Researcher: The target is 50S ribosomal protein L7ae from Ruminococcus, and the binder is an antibody Fv. Its heavy chain, H:, does most of the covering, over a patch made of helix, strand and loop surfaces, while the light chain, L:, touches one edge. These are the sequences we start from, numbered sequentially along each chain.
Target: MNCQQKIINLMTICRKAGKLIIGFDAAKNAVSDGSACCILISEDISDNTLKKIMNISGSIPVIKTGMKCSEAELYFNRKAAVAAVCDKGFARRFGELASQIKG
Starting binder: VH: EVQLVQSGGDLVQPGGSLRLSCAVSGFDIDLNAMTWVRQAPGRGLEWVSLIGISGSTYYADSVKGRFTISRDNSKNTLYLQMNSLRVEDTAVYYCARARLNIRVVGYRDYWGQGTLVTVSS VL: DIQMTQSPSALSASVGDRVTITCQASQDIRKYLNWYQQKPGKAPKLLIYDASNLQTGVPSRFSGGGSGTDFTFTISSLQPEDIATYYCHQIYDLPRTFGQGTKVELK

The predicted pose of the binder on its target:
Amino acid sequence: MNCQQKIINLMTICRKAGKLIIGFDAAKNAVSDGSACCILISEDISDNTLKKIMNISGSIPVIKTGMKCSEAELYFNRKAAVAAVCDKGFARRFGELASQIKG
Amino acid sequence: EVQLVQSGGDLVQPGGSLRLSCAVSGFDIDLNAMTWVRQAPGRGLEWVSLIGISGSTYYADSVKGRFTISRDNSKNTLYLQMNSLRVEDTAVYYCARARLNIRVVGYRDYWGQGTLVTVSS
Amino acid sequence: DIQMTQSPSALSASVGDRVTITCQASQDIRKYLNWYQQKPGKAPKLLIYDASNLQTGVPSRFSGGGSGTDFTFTISSLQPEDIATYYCHQIYDLPRTFGQGTKVELK
């Protein structure tokens, strides 16, 4: 199972646990109230949206999922460019999956 | 506000030991990769060590077997234990949040202020 | 180990000049190369990540390019505050090596 598929699988588990908050405004609010532990962004996120995410993320990690925004409909029944992970355990696991020390 | 506050630098004799500390506020070190980078006086930057999010540790060949990177997540503090010190280990040591080479993007760069380690007889 | 070779090791330029620094990797590192600025007595500061992306808050006169083994870093119009030493740094493989540095001085 490749890295992208592992990330997608973890996102579905994270959402079922109620810890994945989908949408830019919802993610911004989760960052503002301190509940967001990392932010997930689609592979095809627009430059404008990426700039907005970078302005609000502070020190929390921002992770590309490798999934296009439209591909999220297959898993979540909605397009998703941005999501917040609101649990430290899930965020650590996303970070581990996203981290390749060697290319 | 993010701060990486370093301590533990000293003058030591060859063969001695020293532990460097890097106390972090403003982000959780166990959600991030962390690294040590050193710079000998008048010289360029040299990567020393990295601890990944999973806790896996990595070292430059020049320090393998002598240096140990570790972290205490309850204190949000990164450490570098330096044993069997040599004159060529003399440098300013920086701790930093390491940028990863895959999907982690938009990463703000955070460095400690640096601490001097001098190894001389 | 991946060797990172910077050119030149030092240069002098006037305010307003275009400055170009090159970095060559001993093997293909795709785009996993960062550029750092360091002023005396200060920690390094990330300017460019993943070869060509400008870090947040970095002035647009800085840019980077290249992939594979050959990379460039450019200051389009040198300012007095850009006097520093610049390093490329590969994060493709361990050990994560730096270039030797390029000292940029005001003419």
What holds the two together?

Modeller: Structures and binding effects here are all computed predictions; nothing has been measured. In the starting model, H:Asp28 and H:Asp30 form salt bridges with target Lys88, and H:Leu31 packs on target Lys88, Ala91 and Arg92. H:Ile53 packs on target Gly95 and Glu96. The third heavy loop runs along target Val62, Lys64 and Ser99, and L:Tyr92 and L:Leu94 reach target Gly103 and Ile101. This design is the first reference.

Researcher: If the binder carried H:asparagine 101 to tryptophan and H:arginine 103 to tryptophan, would its binding to the target get stronger?

Modeller: No, it is predicted to weaken, so the reference stays. H:Asn101 hydrogen-bonds to the backbone of target Ile101. H:Arg103 packs on target Cys3, Ile7, Lys64 and Ala98, and its side chain hydrogen-bonds to the backbone of Thr65. The model can't place either tryptophan reliably. Perhaps two bulky aromatics cannot replace those polar contacts, but the mutations aren't separated.

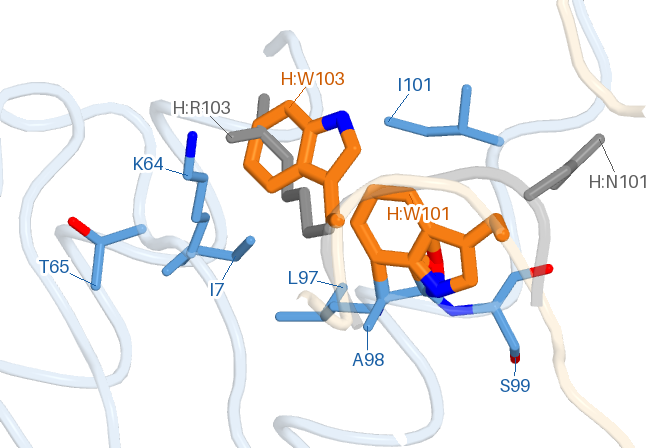
Close-up of H:arginine 103 to tryptophan and H:asparagine 101 to tryptophan, old side chains gray and new ones orange, near target Lys64, Thr65, Ala98 and Ile101 in blue. Throughout, dashed lines are the polar contacts of just the one model drawn; some don't hold up in repeat predictions, and the text doesn't count them.

Researcher: Is binding gained or reduced with H:arginine 103 to alanine alone?

Modeller: Reduced, by prediction, and the reference is unchanged. This mutant isolates the position. Alanine is too short and uncharged to do what arginine's side chain does at target Thr65, which probably explains the loss. Its own placement is uncertain, so no new contacts can be read.

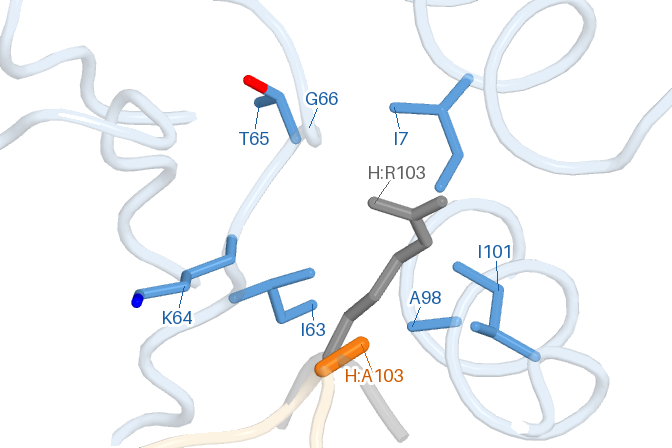
Close-up of H:arginine 103 to alanine, with target Ile7, Lys64, Thr65 and Ala98.

Researcher: What happens to binding if we go with H:leucine 31 to alanine and L:threonine 56 to serine?

Modeller: Binding is predicted to get much weaker, and the reference stays. H:Leu31 lies across target Lys88, Ala91 and Arg92, whereas L:Thr56 makes only a slight contact with target Met54. The mutant's pose is unclear. Alanine offers less surface for packing, a likely contributor, though this pair can't show how much each mutation matters.

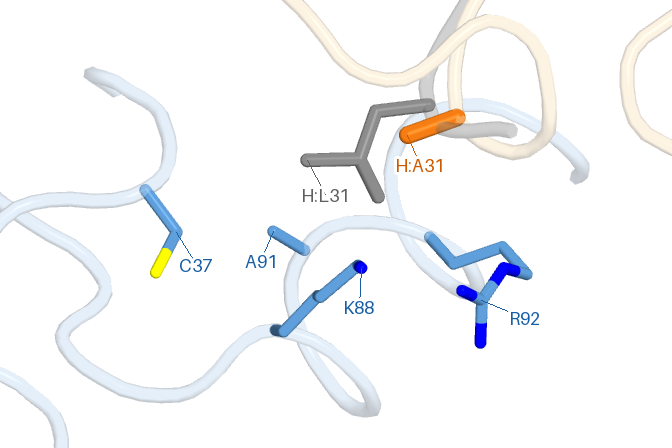
Close-up of H:leucine 31 to alanine, with target Lys88, Ala91 and Arg92.

Researcher: If we make H:isoleucine 53 to valine and H:arginine 103 to glycine, do we lose affinity?

Modeller: Yes, affinity is predicted to fall, so we keep the reference. H:Ile53 packs on target Gly95 and Glu96, and its backbone hydrogen-bonds to Arg92. Valine is a modest trim there, while glycine removes the whole arginine side chain beside target Lys64 and Thr65. That larger removal may matter more, but neither new residue is placed confidently and the two effects are mixed.

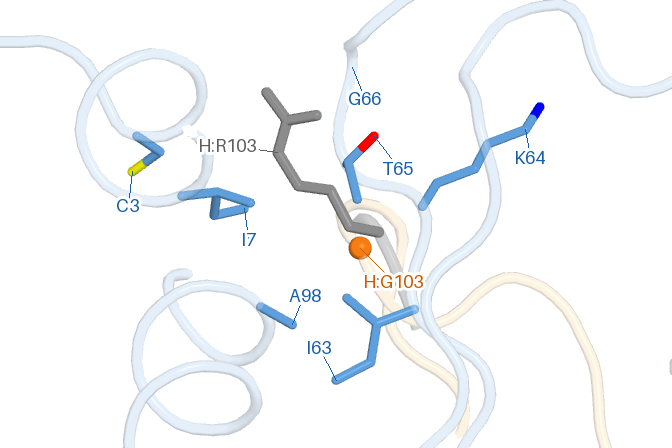
Close-up of H:arginine 103 to glycine, with target Ile7, Lys64, Thr65 and Ala98.

Researcher: Does H:valine 104 to phenylalanine disrupt the binder's association with the target?

Modeller: No, association is predicted to be promoted, and by a large margin. This mutant becomes the reference. H:Val104 only grazes target Val62, Ile63 and Ala98; H:Phe104 packs firmly on Ile63, Gly95 and Ala98. The larger hydrophobic ring probably covers this greasy spot better. The gain comes even though H:Arg103 gives up its packing on target Ile7 and Lys64.

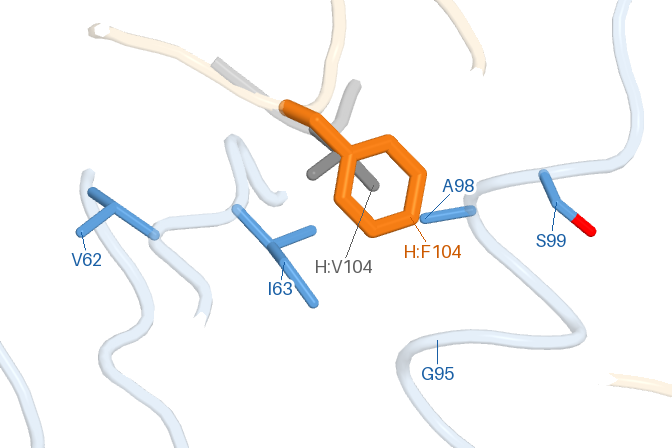
Close-up of H:valine 104 to phenylalanine, with target Ile63, Gly95 and Ala98.

Researcher: Does the variant with H:aspartate 28 to glycine and H:phenylalanine 104 to leucine represent an improvement in binding to the target?

Modeller: No, a large regression is predicted, and the phenylalanine reference stays. H:Asp28 packs on target Lys88 and pairs with its charge; glycine has no side chain for either job. Leucine is still hydrophobic but lacks the aromatic ring that covers target Ile63, Gly95 and Ala98. Losing the charge pair is a plausible cause, but the model is unsure of the pose and the mutations come together.

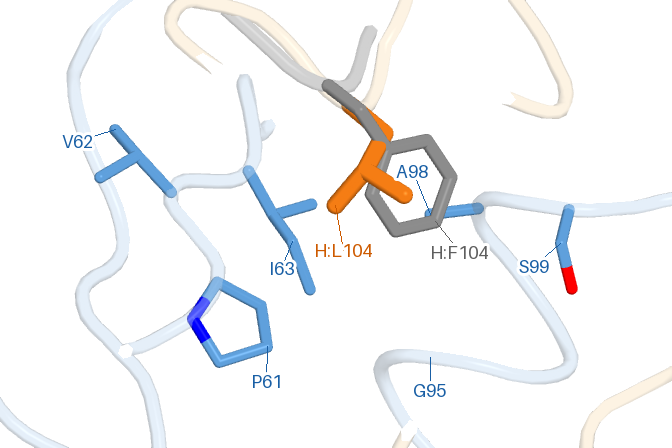
Close-up of H:phenylalanine 104 to leucine, with target Ile63, Gly95 and Ala98.

Researcher: Would binding get stronger with H:asparagine 101 to glutamine and H:arginine 103 to aspartate?

Modeller: No, it is predicted to weaken greatly; the reference holds. In this reference, H:Asn101 hydrogen-bonds to the backbone of target Ala98. H:Arg103 packs on Ala98, and its side chain hydrogen-bonds to the backbone of Lys64 and Thr65. Aspartate is shorter and carries the opposite charge, so it probably can't stand in for arginine. The mutant's contacts are unresolved, and glutamine's share is unknown.

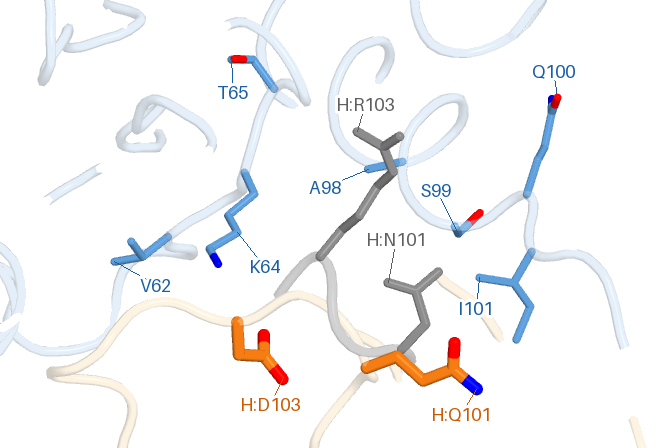
H:arginine 103 to aspartate and H:asparagine 101 to glutamine, with the variant laid onto the earlier design's pose, near target Lys64, Thr65, Ala98 and Ile101.

Researcher: Is binding gained or reduced with H:phenylalanine 104 to glutamine and H:valine 105 to isoleucine?

Modeller: Reduced, according to the prediction, so the reference remains. H:Gln104 has only slight contact with target Pro61, Val62 and Ile63, having lost the firm packing on Gly95 and Ala98. H:Ile105 still packs on target Ile41, Leu50 and Lys64, as valine does, but the backbone hydrogen bond to Val62 is gone. A polar side chain probably suits the hydrophobic spot under position 104 poorly, though isoleucine may contribute.

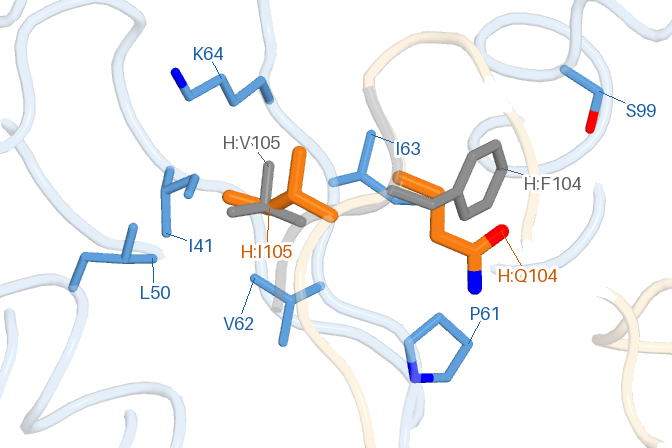
Close-up of H:valine 105 to isoleucine and H:phenylalanine 104 to glutamine, with target Ile41, Leu50, Ile63 and Lys64.

Researcher: What happens if we go with H:aspartate 28 to asparagine and H:arginine 97 to serine?

Modeller: Binding is predicted to get much weaker, and the reference stays. H:Asn28 still packs on target Lys88 but loses the salt bridge, as expected for a neutral side chain. H:Ser97 makes no lasting contact, where H:Arg97 hydrogen-bonds to the backbone of target Ser59. A new hydrogen bond from H:Arg108 to target Ser57 doesn't make up for this. Which loss costs more remains open.

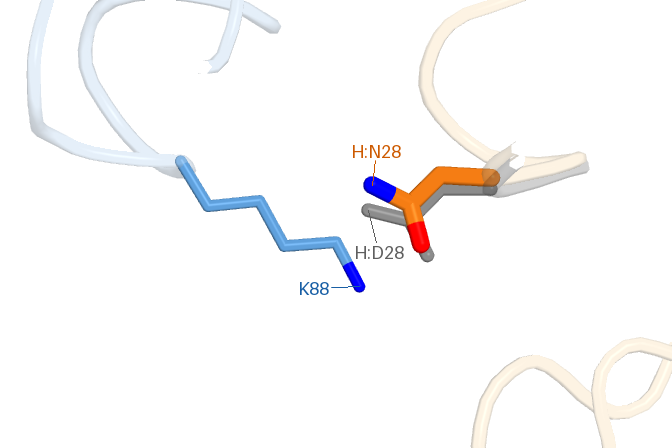
Close-up of H:aspartate 28 to asparagine, with target Lys88.

Researcher: If we make H:phenylalanine 104 to glycine, do we lose affinity?

Modeller: Yes, a large drop in affinity is predicted, and the phenylalanine stays. This is a single mutation, so the loss belongs to position 104. Glycine has no side chain to pack on target Ile63, Gly95 and Ala98, which is the likely reason. The new pose itself is not dependable.

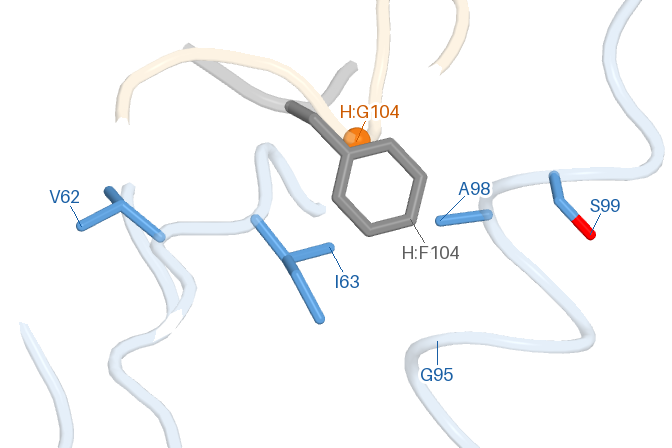
Close-up of H:phenylalanine 104 to glycine, with target Ile63, Gly95 and Ala98.

Researcher: Does combining H:aspartate 28 to asparagine with H:arginine 103 to valine disrupt association?

Modeller: Yes, the prediction is a severe disruption, and the reference is kept. Asparagine gives up the negative charge facing target Lys88. Valine can't form the side-chain hydrogen bonds that H:Arg103 makes to the backbone of target Lys64 and Thr65. Losing polar interactions at both places is a reasonable explanation, but the model gives no clear placement and doesn't divide the blame.

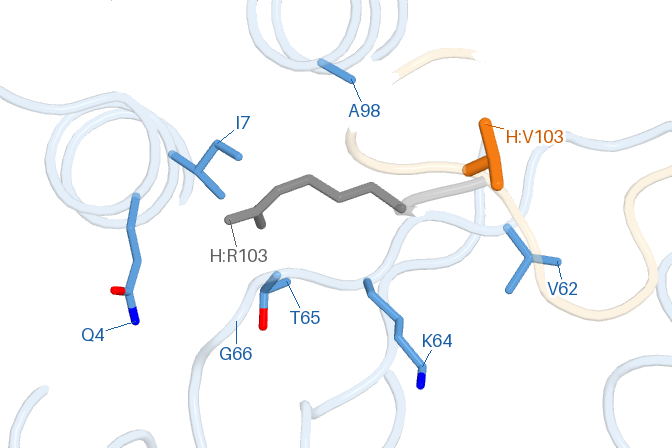
Close-up of H:arginine 103 to valine, with target Lys64, Thr65 and Ala98.

Researcher: Does the H:leucine 31 to phenylalanine variant represent an improvement?

Modeller: No, a large regression is predicted; the reference keeps leucine. H:Leu31 packs on target Lys88, Ala91 and Arg92. Phenylalanine is also hydrophobic, so greasiness alone isn't enough here. Its bulkier ring may fit this spot badly, but no reliable pose shows how.

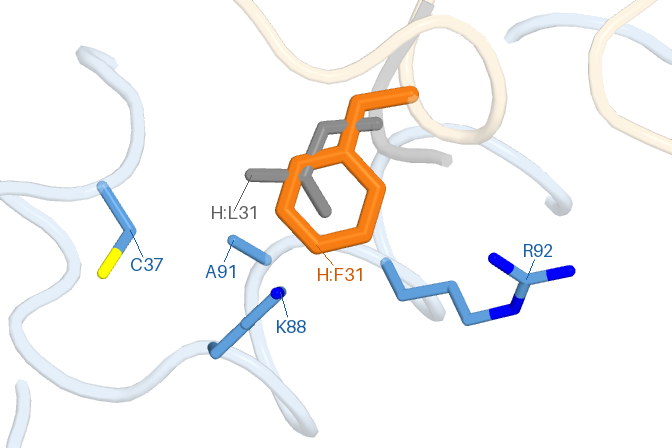
Close-up of H:leucine 31 to phenylalanine, with target Lys88, Ala91 and Arg92.

Researcher: And if the binder carried H:leucine 31 to proline, would binding get stronger?

Modeller: No, it is again predicted to weaken greatly, and the reference stands. Proline has a smaller, more rigid side chain than leucine, so it probably can't cover target Lys88, Ala91 and Arg92 in the same way. As with phenylalanine, the new contacts can't be trusted.

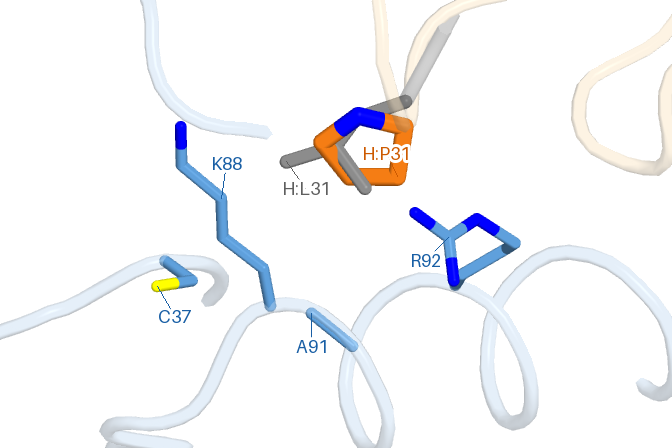
Close-up of H:leucine 31 to proline, with target Lys88, Ala91 and Arg92.

Researcher: Is binding gained or reduced with H:phenylalanine 104 to tyrosine and H:tyrosine 110 to isoleucine?

Modeller: Reduced, and the predicted loss is large, so the reference remains. H:Tyr104 still packs on target Ile63 and Ala98, and its side chain adds a hydrogen bond to the backbone of Gly95. H:Ile110 has no steady contact, whereas H:Tyr110 packs on target Ser59. That missing contact may be part of the cost, but tyrosine at 104 isn't tested alone.

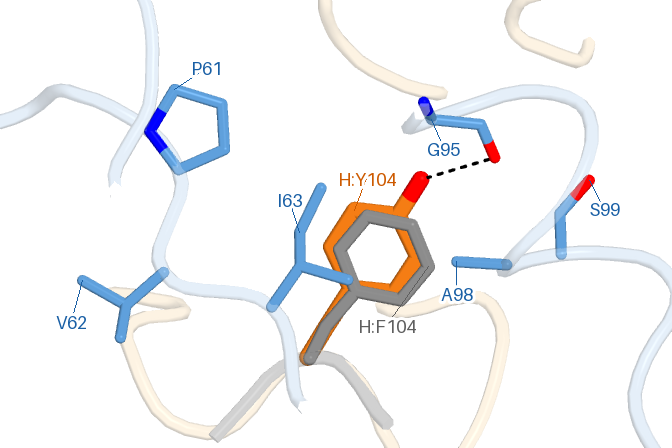
Close-up of H:phenylalanine 104 to tyrosine, with target Ile63, Gly95 and Ala98.

Researcher: What happens to binding with H:isoleucine 53 to histidine?

Modeller: Binding is predicted to get weaker, and isoleucine stays. The contacts don't explain it. H:His53 packs on target Gly95 and Glu96, where isoleucine now packs on Gly95 alone. Hydrogen bonds also appear from H:Asn101 to the backbone of target Ile101 and from L:Tyr32 to the backbone of Gly103, and H:Arg103 packs on Ile101. More contacts need not mean tighter predicted binding.

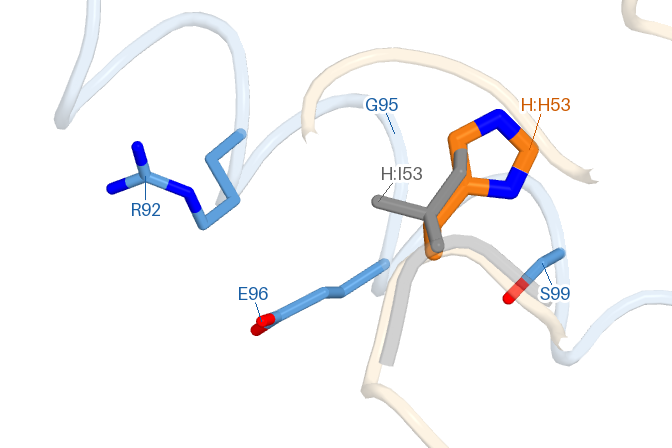
Close-up of H:isoleucine 53 to histidine, with target Arg92, Gly95 and Glu96.

Researcher: If we make H:isoleucine 53 to valine and H:arginine 103 to tyrosine, do we lose affinity?

Modeller: Yes, affinity is predicted to fall, and the reference is unchanged. H:Val53 packs on target Gly95 and Glu96. H:Tyr103 keeps the backbone hydrogen bond to Lys64, bonds to Gln4 and packs on Lys64 and Ile101. It loses arginine's side-chain hydrogen bonds to the backbone of Lys64 and Thr65. Tyrosine's lack of positive charge may count against it, but valine is part of the same mutant.

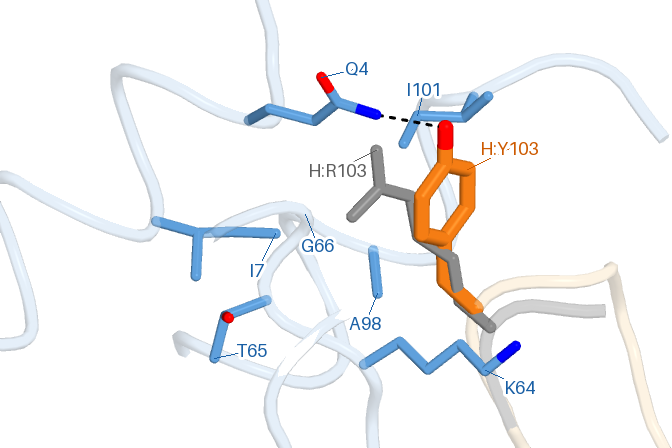
Close-up of H:arginine 103 to tyrosine, with target Gln4, Lys64, Thr65 and Ile101.

Researcher: Does pairing H:glycine 52 to lysine with L:asparagine 53 to threonine disrupt association?

Modeller: No, association is predicted to be promoted, and this mutant becomes the reference. Neither position has a steady target contact before or after, so the contacts offer no direct explanation. Elsewhere, H:Asn101 hydrogen-bonds to the backbone of target Ile101, and H:Arg103 packs on Lys64 and Ile101 instead of Ala98. The credit can't be divided between the mutations.

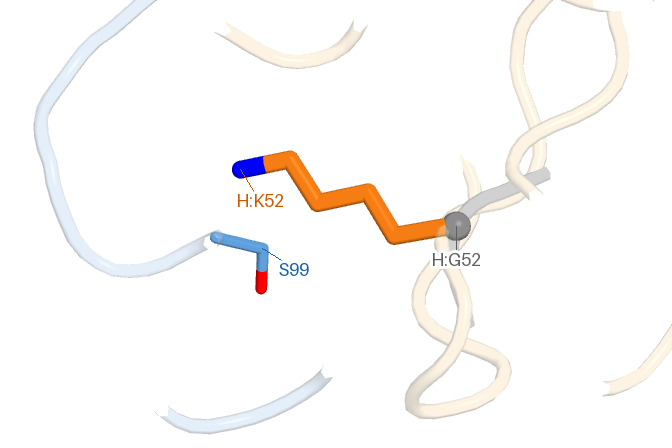
Close-up of H:glycine 52 to lysine, with target Ser99.

Researcher: Does the variant with H:leucine 100 to glutamate and H:isoleucine 102 to methionine represent an improvement?

Modeller: Yes, an improvement is predicted, and it becomes the reference. H:Glu100 still packs on target Ser99, as leucine does, and adds a hydrogen bond to it. A polar side chain plausibly suits serine better. H:Met102, like isoleucine before it, has no steady contact, though its contribution isn't isolated. H:Arg103 gains a salt bridge with target Glu43 while losing its side-chain hydrogen bonds to the backbone of Lys64 and Thr65. H:Ile53 no longer packs on Glu96.

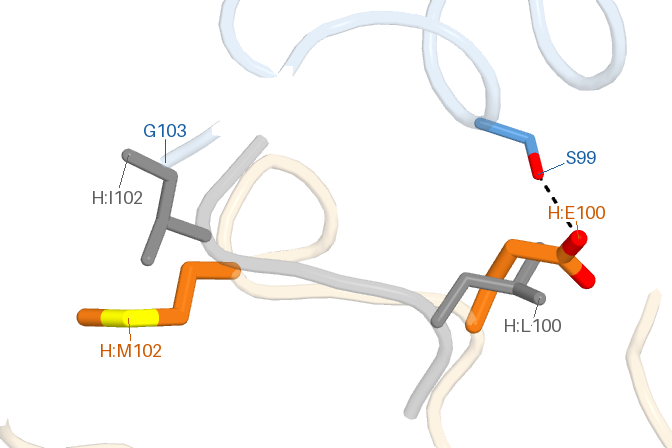
Close-up of H:leucine 100 to glutamate and H:isoleucine 102 to methionine, with target Ser99 and Gly103.

Researcher: So where does the binder end up?

Modeller: This last mutant is the best overall, predicted to bind far better than the start. It carries phenylalanine at H:104, lysine at H:52, threonine at L:53, glutamate at H:100 and methionine at H:102.
Final binder: VH: EVQLVQSGGDLVQPGGSLRLSCAVSGFDIDLNAMTWVRQAPGRGLEWVSLIKISGSTYYADSVKGRFTISRDNSKNTLYLQMNSLRVEDTAVYYCARARENMRFVGYRDYWGQGTLVTVSS VL: DIQMTQSPSALSASVGDRVTITCQASQDIRKYLNWYQQKPGKAPKLLIYDASTLQTGVPSRFSGGGSGTDFTFTISSLQPEDIATYYCHQIYDLPRTFGQGTKVELK

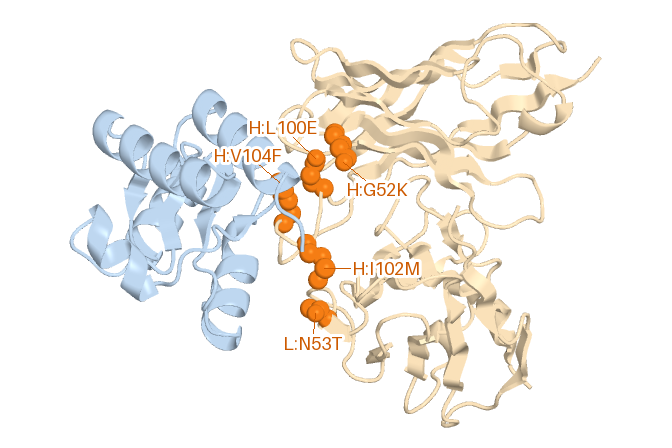
The whole final complex, target pale blue and binder pale orange, with the side chains that differ from the start as orange spheres.

Researcher: What does this target want from a binder?

Modeller: The predictions favor a large hydrophobic aromatic at H:104, against target Ile63, Gly95 and Ala98. Phenylalanine beats valine and glycine in single mutations; leucine, glutamine and tyrosine also lose, but always with a partner mutation.

At H:103 they favor arginine, beside target Lys64 and, in the final model, Glu43. Alanine alone is worse, and no mutant replacing this arginine with a small, aromatic, hydrophobic or acidic residue does better.

H:31 wants leucine over target Lys88, Ala91 and Arg92. Phenylalanine and proline each fail alone, and alanine fails in company. At H:53, isoleucine is preferred to histidine; valine is less certain, as it is only tried alongside changes at H:103.

Near target Lys88, negative charge looks useful: keep aspartate at H:28 and H:30, remembering that H:28 is never changed alone and H:30 is never tested. Glutamate at H:100 looks suited to target Ser99, with its credit shared with H:102. The benefit of lysine at H:52 with threonine at L:53 is predicted but unexplained.

What to avoid, then, is trimming or adding polarity at H:104, replacing the arginine at H:103, reshaping H:31, and judging a mutation by its number of contacts alone.